Designing a nanobody against a DUF7803 domain protein

The site on this DUF7803 domain-containing protein from Pentapetalae posed a problem of mixed chemistry. Its largely helical surface set bulky aromatic side chains, which favor burial, among charged ones, which need water or a polar partner. A nanobody had to accommodate both.

Target sequence: MPLDLAKERASQLESETTTLDRRLILASGIEGAEGFRQRWSLHGRLTDTKKRLEALKQGLENRKNKDNITASIKALTTRKWFFW

Starting nanobody: EVQLLESGGGLVQAGDSLRLSCAASGRTSGILAVGWFRQAPGKEREFVAAINFRDGTLYYADSVKGRFTISRDNAKNTVYLQMNSLKPEDTAIYYCAAKVLVWNPRRGRYEIDEYWGQGTQVTVSS

Backbone model:
Amino acid sequence: MPLDLAKERASQLESETTTLDRRLILASGIEGAEGFRQRWSLHGRLTDTKKRLEALKQGLENRKNKDNITASIKALTTRKWFFW
Amino acid sequence: EVQLLESGGGLVQAGDSLRLSCAASGRTSGILAVGWFRQAPGKEREFVAAINFRDGTLYYADSVKGRFTISRDNAKNTVYLQMNSLKPEDTAIYYCAAKVLVWNPRRGRYEIDEYWGQGTQVTVSS
């Protein structure tokens, strides 16, 4: 994958991660089966998106954008325990 | 890793009952929740029922509430789905899935992973 495409894809995935985190927080305020179903589904999508982002970062290896991406991933991962 | 194995599916008539089992093996101490999902031909997978392993809370989709019961046997690491008053609309492949807390040594933290069984077919004839 060309470098410019990899950077653009990483930015898209980071934006998607932020959106999913907001939706997951909102779903934690919904009680009952619908809330549980939404949290389960959103968490699955968030986990998949983060795995794809980490793979892309590994391929980029290097470049100088690591701190922002790493901080975002850490914050989201830490919050996941609270939703269960 | 965790492995999930569904069993108990089959062909039955409307009004009959079935009990599905989801046997968990491997690193089961980290299981946070187990859910049952189903997928009929041509339809999206839908949520059926779940149990929160931390506080025992049970969840049911509206379409199965009152007919299906999810339960757990801690001694056998098995979750059950008792399906009563089955309807043709319940025909689907039923999957169990688990959310599991797993240590990630590369990142130095716990993460929540998702594991799925292979599914068991339930067919309800009218």

Residues are numbered sequentially along each chain, without an antibody numbering scheme. All structures and binding outcomes here were predicted by computation, and none was measured.

At the outset, the nanobody's framework, CDR2 and CDR3 gathered around target F36 and W40, while CDR3 also reached target H43 and E54. Each design was made from, and compared with, the best so far, called the reference. Substitutions always refer to the nanobody and were carried forward only where stated.

1. A97F+A98Y+Y110S changed CDR3, where A97 rested against target W40, A98 grazed it and Y110 had no steady contact. The design was a poorer predicted binder. No reliable binding pose emerged. Two new rings near W40 may have caused crowding, although the three substitutions could not be separated.

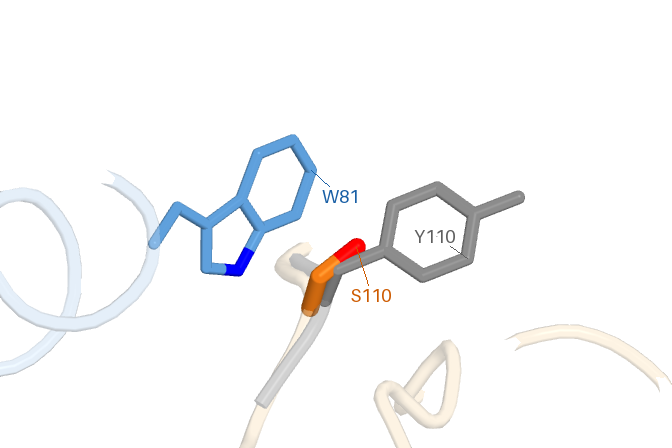
Y110S is overlaid on the reference pose near target W81, with the old side chain gray, the new one orange and the target blue. Here and below, any dashes link polar atoms that lie close in one sampled model; only those that persist from model to model count as bonds in the text.

2. G35S+R109F+D113N altered CDR1 and CDR3. G35 had only brushed target W40, R109 had no consistent partner and D113 lay at the fringe of target K51. The combination was predicted to improve binding greatly and became the reference. S35 now packed against W40, and F109 against target T70, I73 and K74, while N113 remained peripheral. The backbone of nanobody Y110 gained a hydrogen bond to target T77, though nanobody K99 stopped packing against target H43. Added nonpolar burial was a plausible explanation, but no single substitution could be credited.

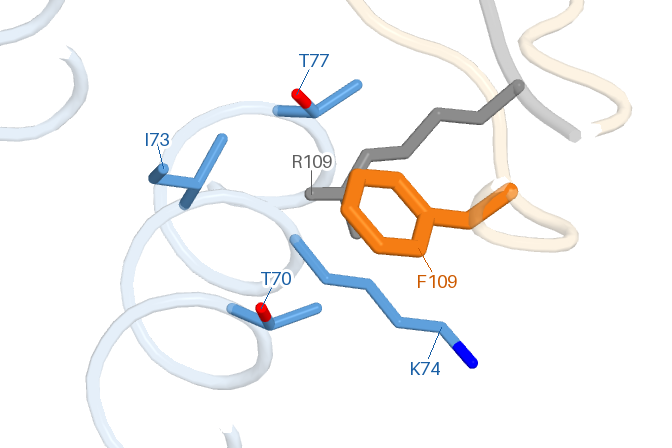
R109F is shown with target T70, I73, K74 and T77.

3. A50F enlarged a CDR2 alanine that lay against target F36. This design was far inferior by the score. It could not be placed confidently on the target, suggesting that the space beside F36 admitted a methyl group but not a second ring.

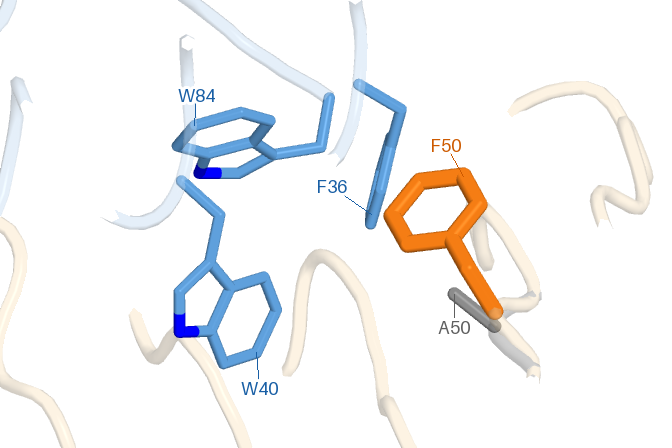
A50F is overlaid on the reference pose beside target F36, W40 and W84.

4. A50P+Y110L+E114R replaced the same alanine and two CDR3 residues: Y110, whose backbone bonded to target T77, and E114, which touched target W40. The result was a much poorer predicted binder, with no dependable pose. Proline might have distorted the backbone, or the charge reversal might have been unwelcome near target K51.

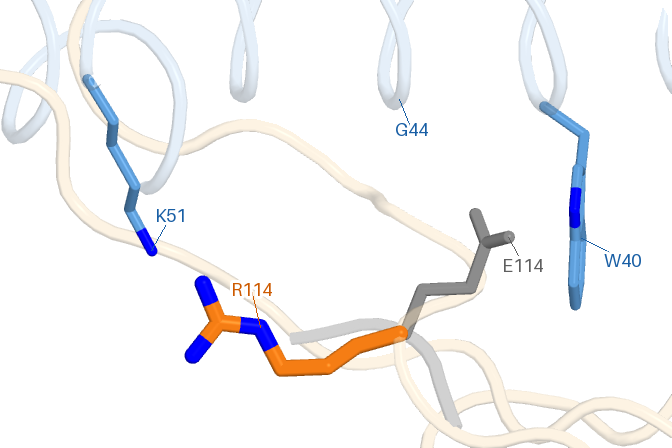
E114R is overlaid on the reference pose with target W40, G44 and K51.

5. In S35V+A98I+I112M, the original serine packed against target W40, the alanine skimmed it, and the isoleucine contacted target H43 and T77. Predicted binding was severely impaired. V35 reached target F36 as well as W40, and I98 remained marginal, but M112 kept only H43. Nanobody F109 lost target T70, and Y110 lost its bond to T77. Extra hydrophobic bulk apparently did not compensate for a loosened CDR3.

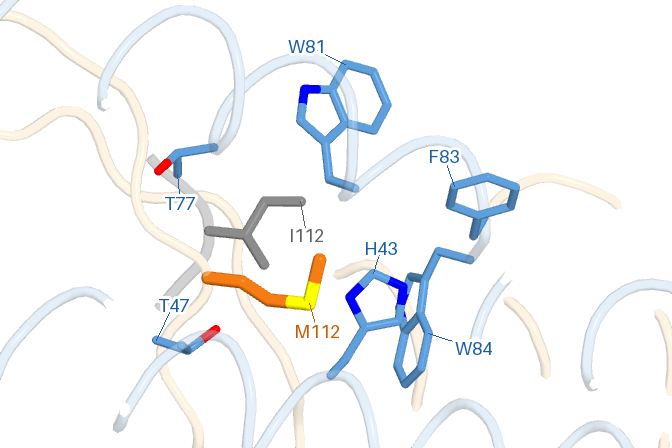
I112M is shown among target H43, T47, T77, W81, F83 and W84.

6. A33P+V34T+F109R changed CDR1 residues A33, which touched target F36, and V34, which had no steady partner, along with F109 on target T70, I73 and K74. By the score, the design was greatly inferior. Its pose was uncertain. Exchanging a ring for a positive charge beside K74 was one possible cause, but the CDR1 changes confounded the comparison.

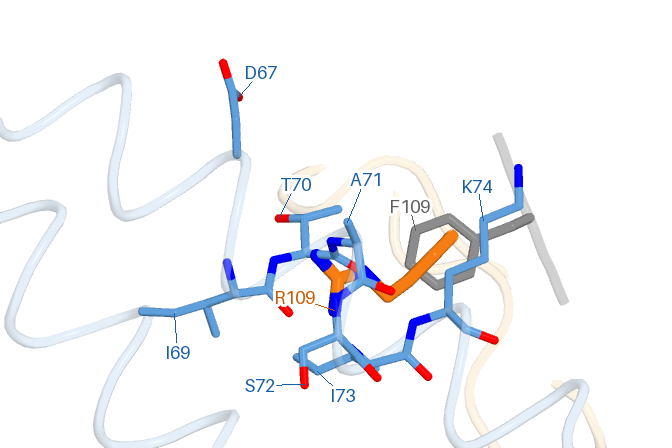
F109R is overlaid on the reference pose with target D67 and I69 through K74.

7. L101E put a carboxylate in place of a CDR3 leucine that made only glancing contact with target T77. The design was a far better predicted binder and became the reference. E101 packed against target T77 and K80 and formed a salt bridge with the lysine. Nanobody L32 also settled against K80, although F109 lost target I73. Glutamate probably suited this position because its methylene groups could pack while its tip paired with the positive charge.

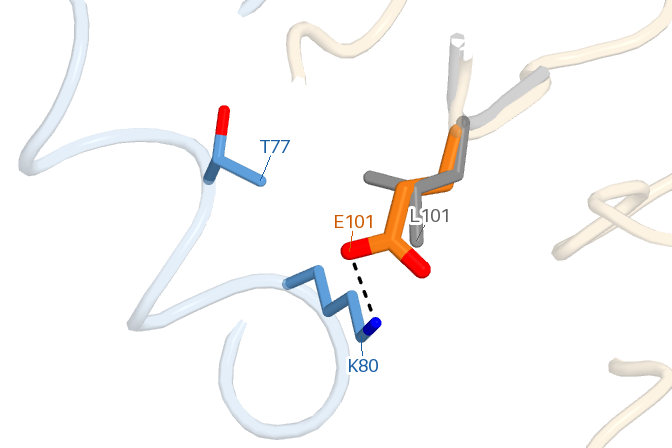
L101E is shown beside target T77 and K80.

8. L58T shortened a CDR2 residue that had no steady target contact. The substitution was predicted to impair binding sharply. T58 likewise found no partner, and nanobody E101 lost its packing against target T77. The contacts did not explain so large an effect.

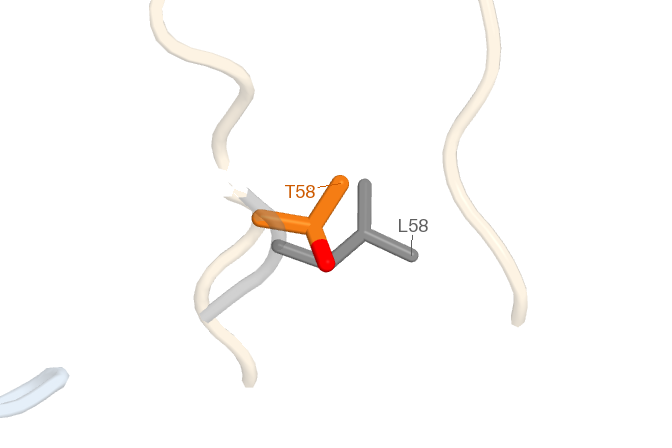
L58T is shown with no target residue close enough to draw.

9. Y110H exchanged the CDR3 tyrosine whose backbone bonded to target T77. This made a much poorer predicted binder. H110 had no lasting contact, and nanobody L32, E101 and F109 lost packing against target K80, T77 and T70, respectively. Hydrogen bonds appeared from nanobody Y59 to target R39 and from the I112 backbone to target T47. The scattered changes suggested that tyrosine had helped to position the loop.

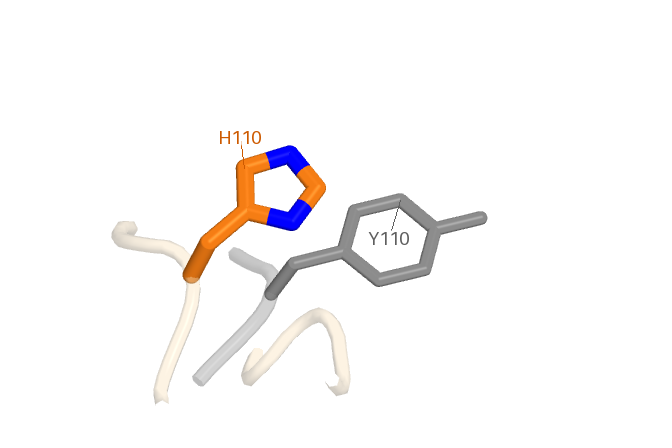
Y110H is shown with the reference laid onto the new pose and no target residue near enough to draw.

10. L32H+Y59G+Y110M changed all three CDRs. L32 had contacted target K80 and W84, Y59 had covered target G32, A33 and F36, and Y110 had supplied its backbone bond to T77. The design proved far inferior by the score, and no convincing pose was found. Glycine removed an entire packing surface, though either accompanying substitution could also have contributed.

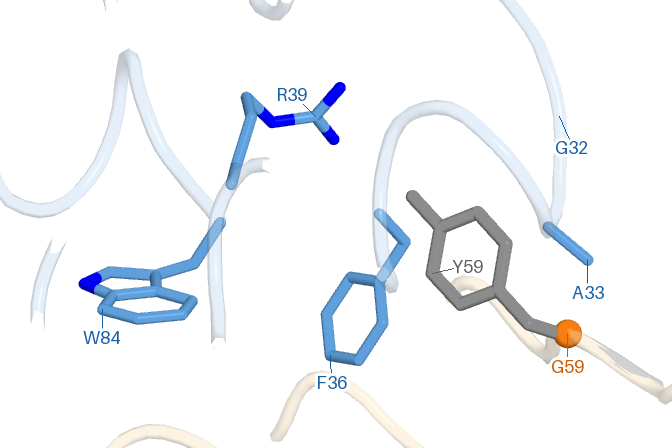
Y59G is overlaid on the reference pose with target G32, A33, F36, R39 and W84.

11. Y110N placed a small amide at the position that bonded through its backbone to target T77. It was predicted to impair binding greatly. The backbone bond moved to target W81, nanobody L32 lost target K80, and E101 ceased packing against T77 and K80. New contacts from nanobody R107 to target E54 and I112 to target T47 did not compensate. As with histidine, a side-chain change seemed to have displaced the loop.

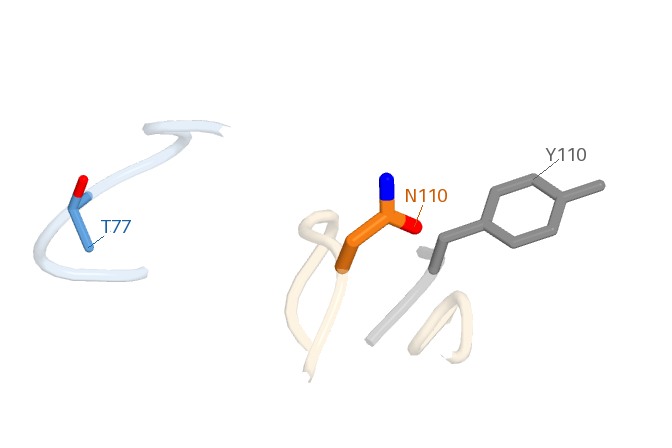
Y110N is shown near target T77.

12. A97Y enlarged the alanine that met target W40 at the base of CDR3. The design was a far poorer predicted binder and lacked a credible pose. Together with the phenylalanine in design 1, this suggested that there was too little room for an aromatic ring.

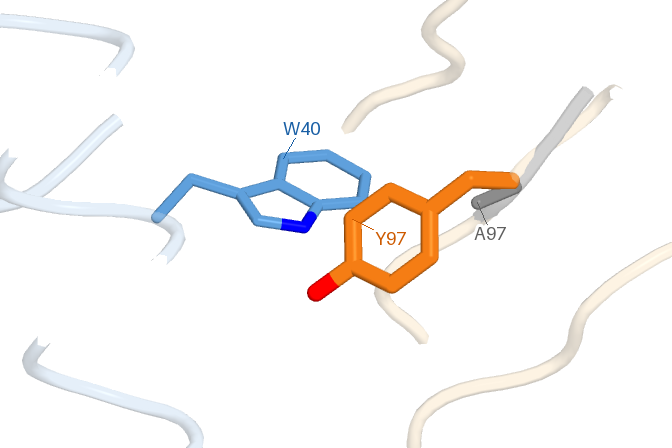
A97Y is overlaid on the reference pose beside target W40.

13. E101L+F109R+N113D restored three starting residues. In the reference, E101 engaged target T77 and K80, F109 lay on target T70 and K74, and N113 grazed target K51. Predicted binding was strongly impaired. L101 moved to target W81, R109 touched T77 and bonded to the K74 backbone, and D113 had no steady contact. Nanobody L32 lost K80, Y110 lost its T77 bond, and E111 lost a salt bridge to K51. Removing both salt bridges probably contributed.

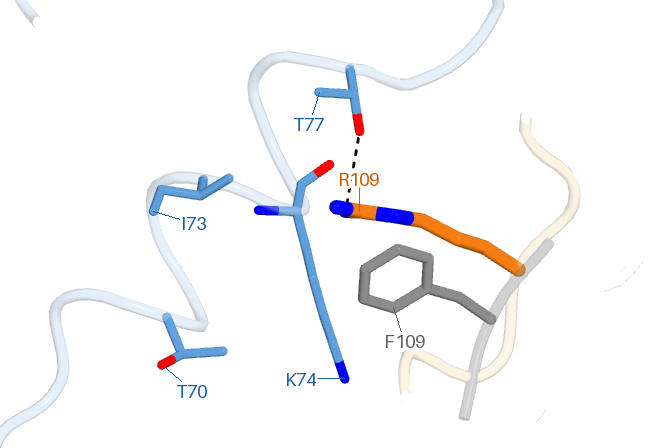
F109R is shown with target T70, I73, K74 and T77.

14. S35G+E101L+F109V replaced the serine on target W40, the glutamate paired with target K80, and the ring on target T70 and K74. The score marked this design as far inferior. G35 scarcely reached W40, L101 again shifted to target W81, and V109 only skimmed K74 and T77. Nanobody L32, E111 and I112 lost their contacts with target K80, K51 and T77, respectively. Reduced packing and lost charge pairing were both likely costs.

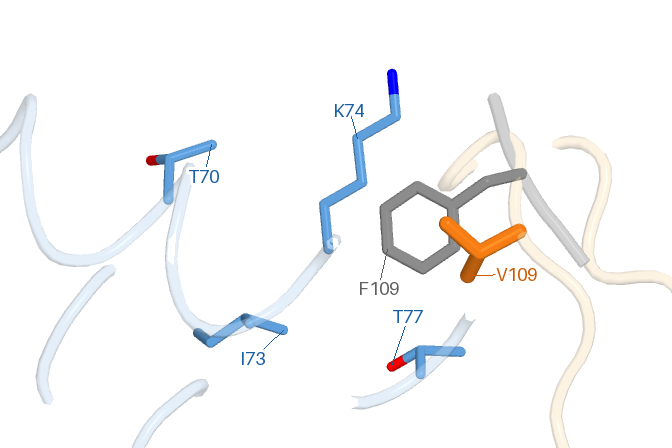
F109V is shown with target T70, I73, K74 and T77.

15. R54F+Y59F+E114H altered R54, a CDR2 charge close to the similarly charged target K80, together with Y59 on target G32, A33 and F36, and E114 on target W40. A much poorer predicted binder resulted. With no trustworthy pose, the cause remained unclear, but removing an apparent repulsion had not been sufficient.

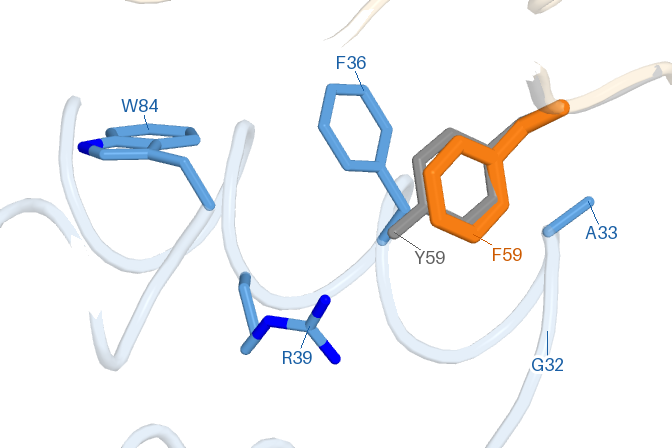
Y59F is overlaid on the reference pose with target G32, A33, F36, R39 and W84.

16. F109P replaced the ring that lay against target T70 and K74. The substitution was predicted to impair binding severely. P109 made no steady contact, and nanobody E101 and I112 both lost packing against target T77, although R54 gained a hydrogen bond to the target W81 backbone. Proline probably both reduced the contact surface and constrained the loop.

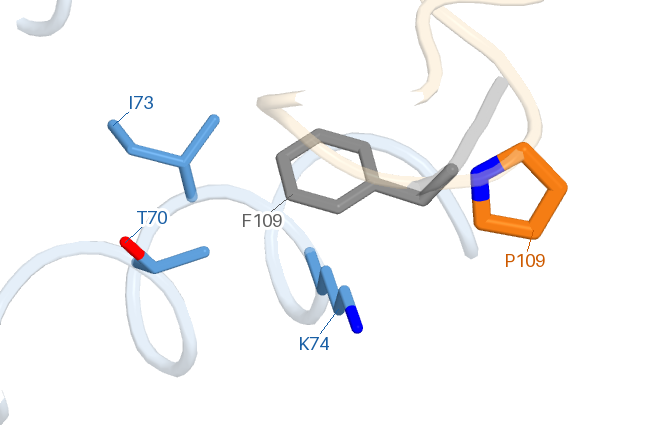
F109P is shown near target T70, I73 and K74.

17. A33P+L58T+Y59F changed A33 on target F36, the noncontacting L58, and Y59 on target G32, A33 and F36. The design was superior by the score and became the reference. P33 touched target W40 and W84 as well as F36, F59 preserved the tyrosine's contacts, and T58 still had none. Broader packing by proline was a plausible, though unisolated, cause. Each substitution had appeared in an inferior design, L58T on its own, so context evidently mattered.

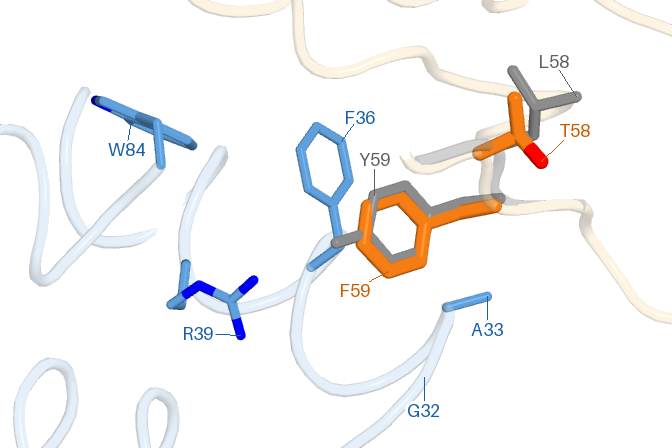
Y59F and L58T are shown with target G32, A33, F36, R39 and W84.

Design 17 was the best overall, carrying A33P+G35S+L58T+Y59F+L101E+R109F+D113N. It was a far better predicted binder than the starting nanobody, and its interface was modelled with confidence.

Final nanobody: EVQLLESGGGLVQAGDSLRLSCAASGRTSGILPVSWFRQAPGKEREFVAAINFRDGTTFYADSVKGRFTISRDNAKNTVYLQMNSLKPEDTAIYYCAAKVEVWNPRRGFYEINEYWGQGTQVTVSS

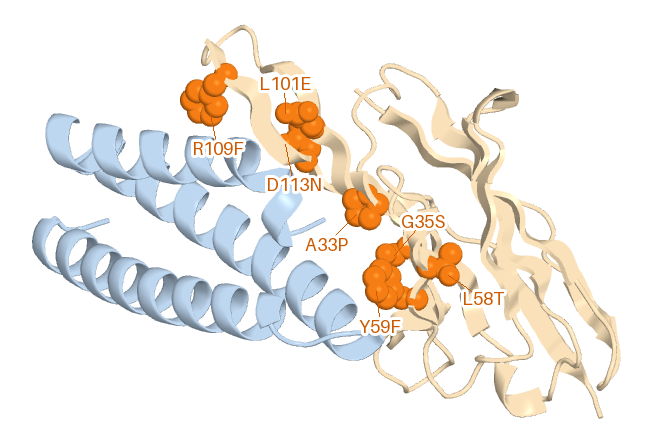
The final complex shows the target in pale blue, the nanobody in pale orange and the side chains changed from the start as orange spheres.

The predictions favored a close fit around target F36 and W40, with compact nanobody residues at 33, 35, 50 and 97 flanked by aromatics at 37, 47 and 59. Nanobody K99 added hydrogen bonds to target H43 and the W40 backbone, while N52 and R54 bonded to the backbone of target W84.

Elsewhere, the favored pattern paired complementary charges: nanobody E101 with target K80, E111 with K51, and R107 with E54. Of these, glutamate at 101 had the most direct support. Phenylalanine at 109 covered target T70 and K74, while tyrosine at 110 and isoleucine at 112 held CDR3 against target T77. The predictions argued against rings at 50 or 97, loss of the glutamate at 101, replacement of the aromatics at 109 and 110, and assuming that a residue without target contacts could be changed freely.